The target is an HTH domain-containing protein from Dubosiella newyorkensis: MNRNYFTEEQIKQLKSNTYTKYVSPKTLKFTDEFKELFLEKYLQGFSPKVIFIEAGYDPLVVGERRMANTAFLVMKKDSEVKKSTEDSEVKHLKSEVKALRKELETLKKIIALGSSPKSKDF

The starting minibinder is: SIDLDEAAGDPDKLHKFIDDLLDALDKAAKSSSSGTSTAIDTLADQVQFIGDGYDDPKEAVAALKKAIDAFS

Modelled complex:
Amino acid sequence: MNRNYFTEEQIKQLKSNTYTKYVSPKTLKFTDEFKELFLEKYLQGFSPKVIFIEAGYDPLVVGERRMANTAFLVMKKDSEVKKSTEDSEVKHLKSEVKALRKELETLKKIIALGSSPKSKDF
Amino acid sequence: SIDLDEAAGDPDKLHKFIDDLLDALDKAAKSSSSGTSTAIDTLADQVQFIGDGYDDPKEAVAALKKAIDAFS
Repeated sequence: MNRNYFTEEQIKQLKSNTYTKYVSPKTLKFTDEFKELFLEKYLQGFSPKVIFIEAGYDPLVVGERRMANTAFLVMKKDSEVKKSTEDSEVKHLKSEVKALRKELETLKKIIALGSSPKSKDF
Repeated sequence: SIDLDEAAGDPDKLHKFIDDLLDALDKAAKSSSSGTSTAIDTLADQVQFIGDGYDDPKEAVAALKKAIDAFS
């Protein structure tokens, strides 16, 4: 199991890439800009390896595990964003339906009052 | 050693904790039987995933605690 730790020279190489947010001997983090680019390309059908190469990374330095983990993380984040948006939309719609039901019940009461009380006077 | 609660409040302390933890796990895997070494390597992979992938230190610490507890 290769975790692709970095030499000092590899850290310098990685730091020179503007898509690198943070790097240490054992850790590599990417900017939000890279994650957005990665998602866009990945959804278009580009492999993780090609996306990293086109962004200026050496796949042998980054490693297969990190490239696969990046794909998993950006897809997981995208799924969470879509679900949160859908949940917000559903909550808004539920509130609108509830308000409309209250208006209908009020109208039903008005109609019933106009129909019922008159029978005693006529 | 760095307290995990301190790491939750400071990204630099979290990064150091993760690098130190990975170093300790790598050493323990080398000195262990093949079955135990495999389990330690699995935990190390999880620690690296958390260190690389979590931007919020509080979420990273929570995930680290879960991974360590599951290993224990």

Every structure and binding effect here is a computer prediction, not a measurement.

Problem. What does A44Q, in the binder's third helix, do to the starting design?

Solution. The predicted effect is strongly negative. A44 rests against R3 in a target loop, whereas the glutamine variant cannot be placed reliably. The spot may be too tight for a longer side chain. The start remains the working design.

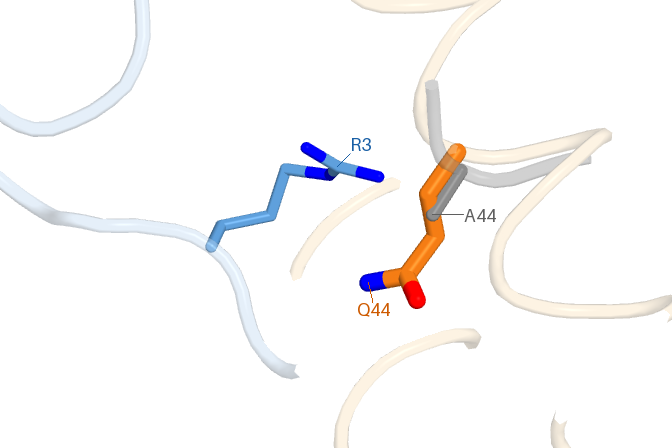
A44Q beside target R3, with the old side chain gray, the new one orange and target residues blue. Each close-up shows one of several predicted models, with close polar atoms joined by dashes; the description keeps to bonds found in a majority of the models.

Problem. How does D19S, in the binder's second helix, fare?

Solution. It is predicted to bind better and becomes the working design. The aspartate hydrogen-bonds to target S24 and T27 and lies against K26. Serine instead hydrogen-bonds to that lysine, which also gains a salt bridge with binder D23. The smaller side chain may let the lysine reach this new partner.

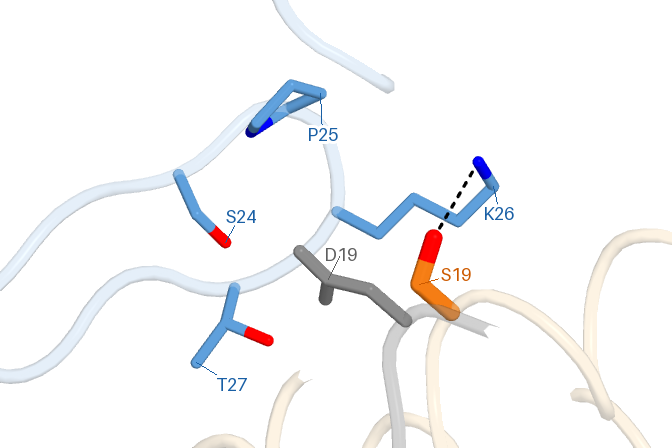
D19S with target S24, P25, K26 and T27.

Problem. What follows from Q48A in the third helix?

Solution. The modelled interaction gets much weaker, and the swap is dropped. Glutamine lies along target R3 and hydrogen-bonds to its backbone. Alanine still touches R3 but cannot make that side-chain bond, and the binder shifts. The bond probably helps fix its position.

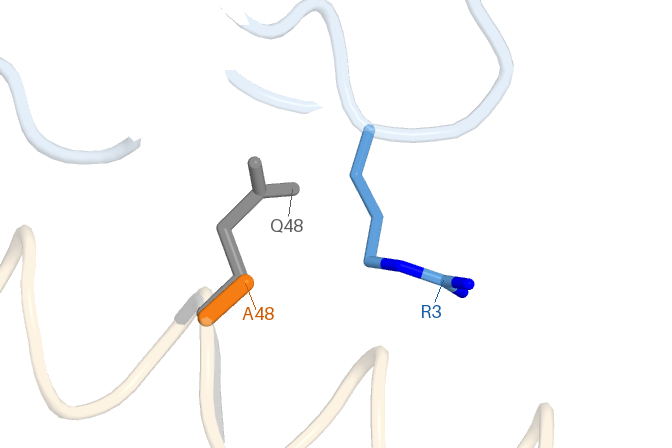
Q48A near target R3, with the old binder laid onto the new pose.

Problem. How does D26Y/D41E/D52E compare with the working design?

Solution. It comes out far behind in the prediction, with no dependable pose, and is discarded. Binder D26 and D41 form salt bridges with target R3, and D26 also hydrogen-bonds to Y5. Binder D52 bonds to target R66, K29 and the L28 backbone. Tyrosine removes a charge and the glutamates lengthen the acids' reach, but no swap can be blamed individually.

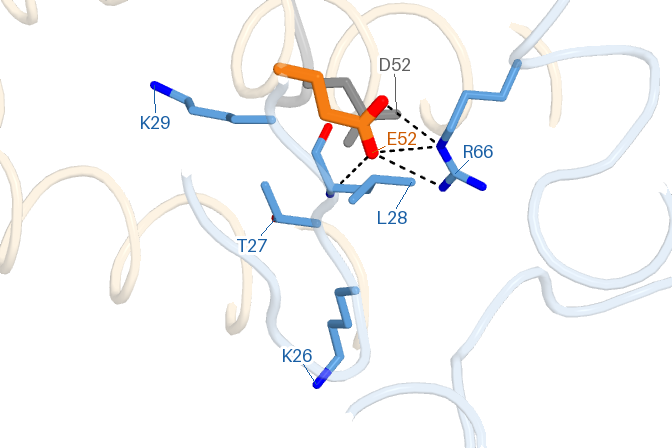
D52E with target K26, T27, L28, K29 and R66.

Problem. What happens with S19D/D52E/G53S?

Solution. The combination is predicted to be beneficial and is carried forward. The restored D19 hydrogen-bonds to target S24, and the bridge from binder D23 disappears. E52 keeps the bonds to target R66 and the L28 backbone while also lying against T27 and R66. S53 meets target L73, which glycine only grazed, and binder Q48 gains a bond to the target K26 backbone. A snugger fit at the end of the third helix may explain the gain, though the swaps are not separated.

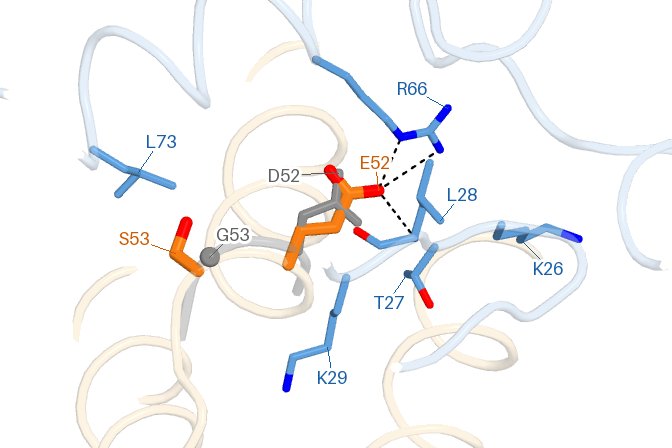
D52E and G53S with target K26 to K29, R66 and L73.

Problem. What is the effect of L22Y/D41E/F49Q?

Solution. The predicted effect is heavily negative, leaving no trustworthy pose, so nothing is kept. Binder L22 leans on target K26, D41 pairs with R3, and F49 covers N69, F72 and L73 on a target helix. Polar glutamine probably suits that largely greasy patch poorly, although either other swap could contribute.

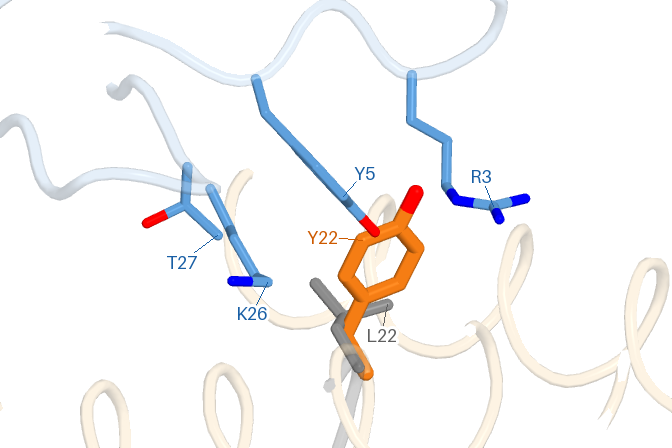
L22Y laid onto the earlier design's pose, with target R3, Y5, K26 and T27.

Problem. How does H15N/T36L/S37A fare?

Solution. It is predicted to be neutral, and the working design stays. Asparagine, in the second helix, keeps histidine's contact with target Y22 and adds a hydrogen bond to K29. That lysine also trades a backbone bond from binder Y54 for one from G51. Binder positions 36 and 37 make no lasting target contact before or after, consistent with the small overall change.

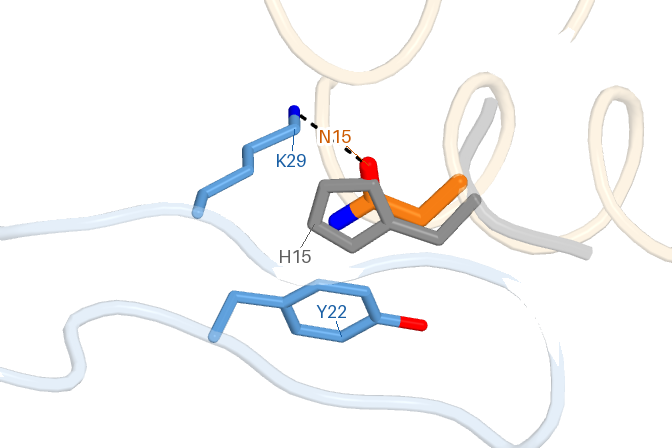
H15N with target Y22 and K29.

Problem. What does F49Q/E52D/Y54K do?

Solution. The variant is predicted to bind much worse and is set aside. The binder moves, and Q49 only skims the target patch that phenylalanine covered. D52 retains its bonds but loses glutamate's close fit against target T27 and R66. K54, in a binder loop, preserves the backbone bond to target K29. The thinner contact at 49 and 52 is the likelier cause.

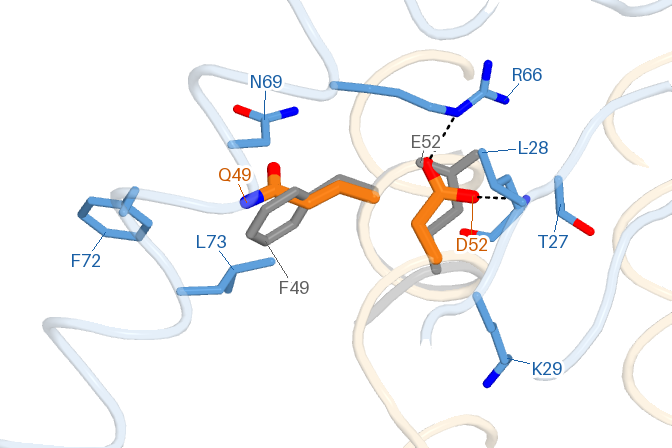
E52D and F49Q with target T27 to K29, R66, N69, F72 and L73.

Problem. Where does D19I/E52D/S53D stand against the working design?

Solution. Far behind in the prediction, without a reliable placement, so it is not adopted. Isoleucine cannot make D19's side-chain hydrogen bond to target S24, the acid at 52 is shortened, and D53 puts a charge where serine met the hydrophobic target L73. Any of these could contribute.

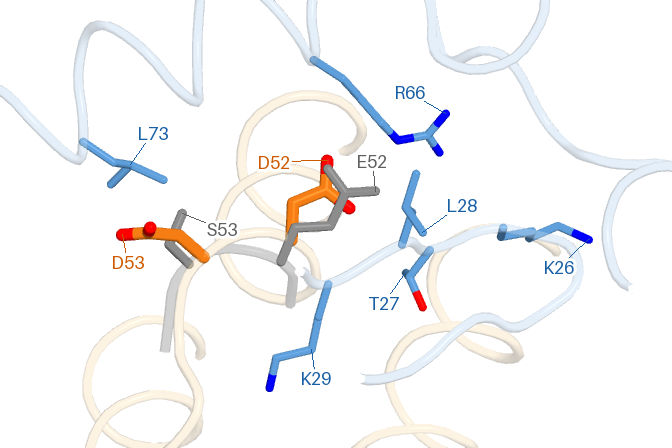
E52D and S53D laid onto the earlier design's pose, with target K26 to K29, R66 and L73.

Problem. What comes of H15N/F49L/E52L?

Solution. The modelled interaction weakens sharply, and the swaps are dropped. N15 still touches target Y22, but in a shifted pose L49 lies against target R65 instead of the N69, F72 and L73 patch. L52 touches target R66 and N69, having lost the salt bridge and the bond to the L28 backbone. Hydrophobic bulk alone seems a poor substitute for the ring and the acid.

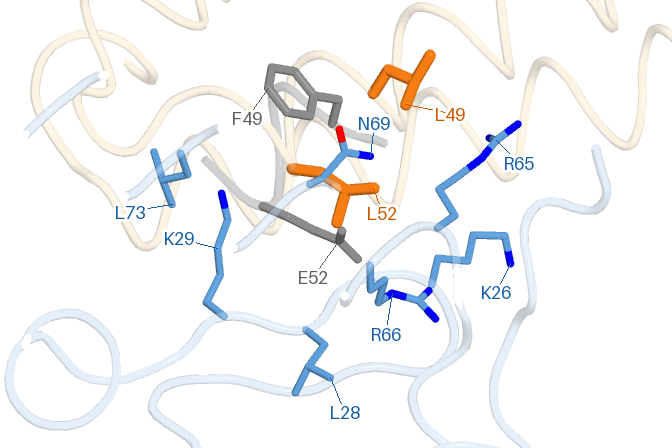
E52L and F49L with target K26, L28, K29, R65, R66, N69 and L73.

Problem. How does L4I/L14A/T36L, with a swap in each binder helix, perform?

Solution. It comes out ahead in the prediction and becomes the working design. None of these positions touches the target consistently, before or after, although binder H15 gains a hydrogen bond to target K29. The contacts do not really explain the gain; a subtle adjustment of the binder's helices is possible.

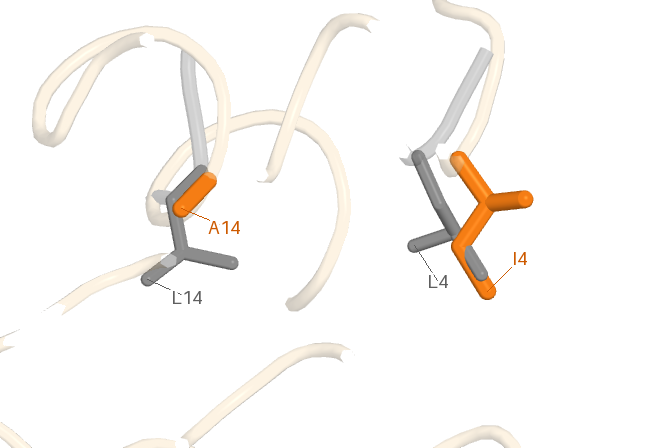
L4I and L14A, with no target residue close enough to be drawn.

Problem. What does D45L, in the third helix, do?

Solution. It is predicted to be strongly deleterious and is not kept. Aspartate forms salt bridges with target R3 and R65, whereas leucine merely rests against M1 and R3. Binder D41 also loses its backbone bond to R3. New bonds from binder D19 and D23 do not compensate, suggesting that a site between arginines needs negative charge.

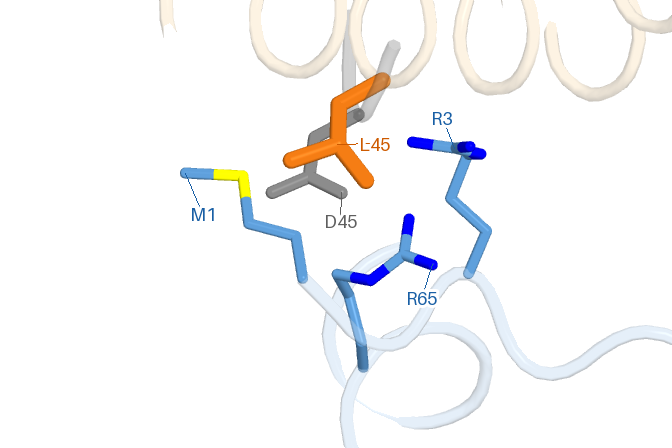
D45L with target M1, R3 and R65.

Problem. How does Q48N/G51D/E52K fare?

Solution. It is predicted to bind far worse, with no credible pose, and is discarded. Asparagine may be too short for Q48's bonds to the target backbone at R3 and K26. D51 adds bulk where glycine brushed target K29, and K52 brings a positive charge toward target R66. Repulsion is plausible, but the swaps cannot be disentangled.

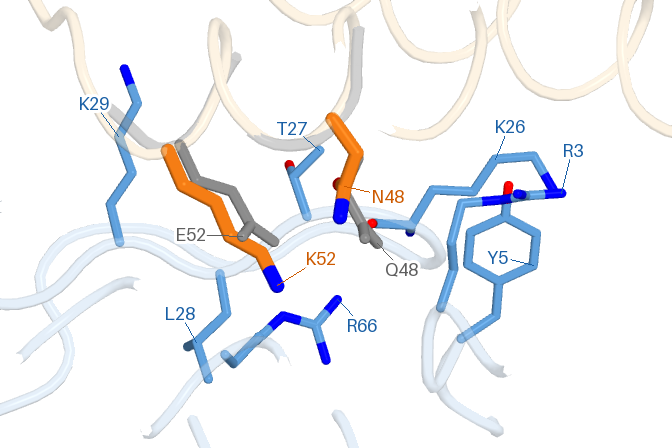
E52K and Q48N laid onto the earlier design's pose, with target R3, Y5, K26 to K29 and R66.

Problem. What is the effect of Q48E alone?

Solution. The predicted effect is strongly negative, the pose becomes uncertain, and Q48 stays. Glutamate matches glutamine's length but lacks its amide NH2, so it cannot donate hydrogen bonds to backbone carbonyls. That donor is probably what the target backbone at R3 and K26 needs, which would also fit the alanine result.

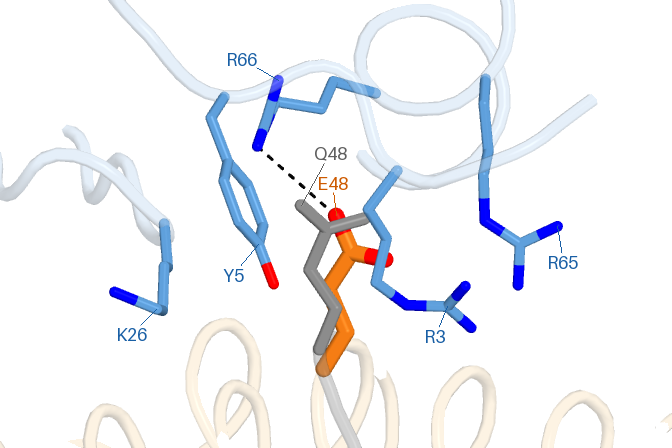
Q48E with target R3, Y5, K26, R65 and R66.

Problem. What happens with H15L/A28S/F49Q?

Solution. The variant falls far behind in the prediction, cannot be positioned with confidence, and is dropped. Leucine lacks the polar ring with which H15 meets target Y22 and bonds to K29, while binder A28 has no lasting target contact to lose. F49Q again removes the ring beside target F72, making it a recurring suspect, though never tested alone.

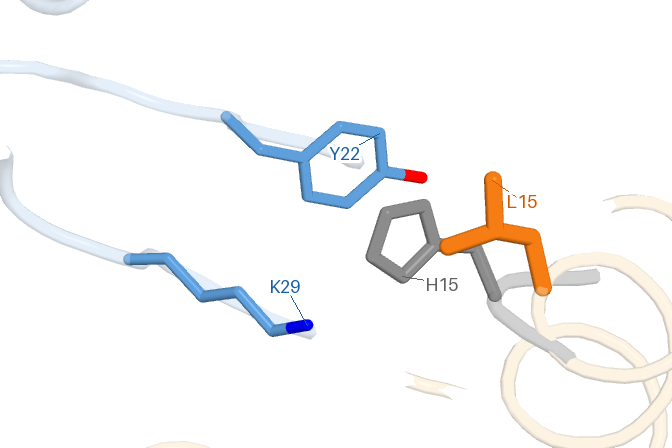
H15L laid onto the earlier design's pose, with target Y22 and K29.

Problem. How does T38R/E52D/S53G compare?

Solution. The modelled interaction is much weaker, so the working design is unchanged. Binder position 38 stays clear of the target. D52 keeps its bonds but loses the close fit against target T27, L28 and R66, and G53 scarcely reaches L73. Undoing these round 5 swaps supports their joint value, although an indirect effect of R38 is possible.

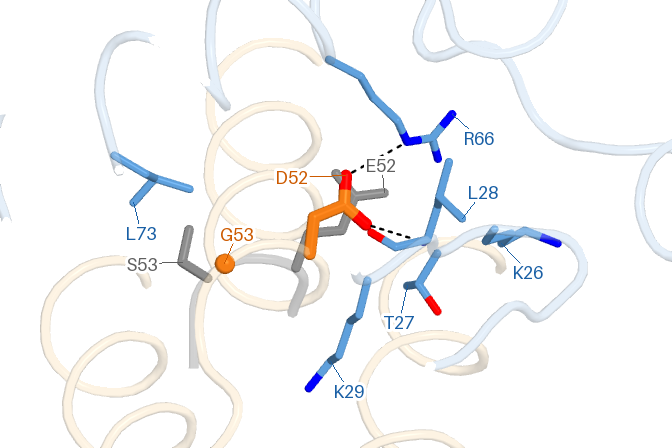
E52D and S53G with target K26 to K29, R66 and L73.

Problem. What does D41E/S53F/Y54D do?

Solution. It is predicted to be highly deleterious and is not adopted. E41 keeps aspartate's bonds to target R3. F53 spreads beyond L73 to target N69 and T70, but the binder shifts and D54 loses tyrosine's backbone bond to target K29. The large ring may push the binder out of place, though no swap is isolated.

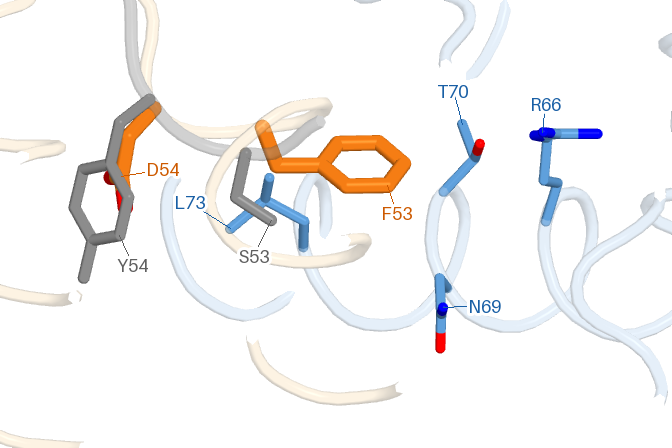
S53F and Y54D with target R66, N69, T70 and L73.

The best design is the one from round 11, which carries L4I/L14A/T36L/D52E/G53S and is predicted, with a confident interface, to bind far better than the start: SIDIDEAAGDPDKAHKFIDDLLDALDKAAKSSSSGLSTAIDTLADQVQFIGESYDDPKEAVAALKKAIDAFS

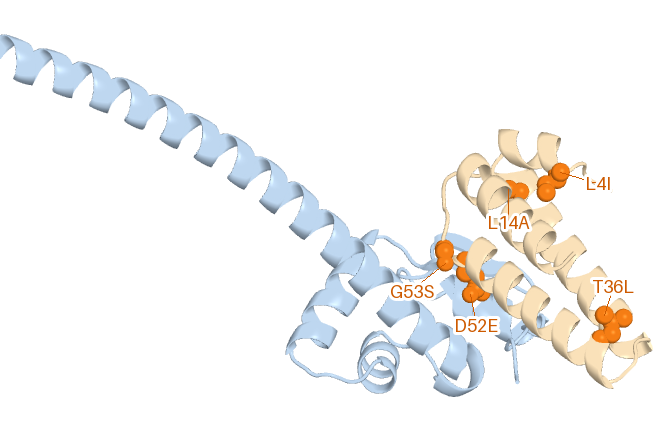
The final complex, with the target pale blue, the binder pale orange and side chains that differ from the start as orange spheres.

The predictions favor a binder that meets this target's basic residues with acids: D26, D41 and D45 around target R3, D45 also reaching R65, E52 at R66, and D55 near K21 and K29. Single swaps give the clearest support for an acid at binder position 45, a small alanine at 44, and a glutamine at 48 to bond with the target backbone.

Combined swaps suggest keeping aromatic F49 against target N69 and F72, and the longer acid E52 with a small S53 beside target L73. Along the binder's second helix, polar side chains suit position 15 (histidine or asparagine) and position 19 (aspartate or serine). The predictions argue against enlarging 44, removing the charge at 45 or replacing the amide at 48 and, less directly, against losing the ring at 49, shortening or neutralizing 52, or putting charge or great bulk at 53.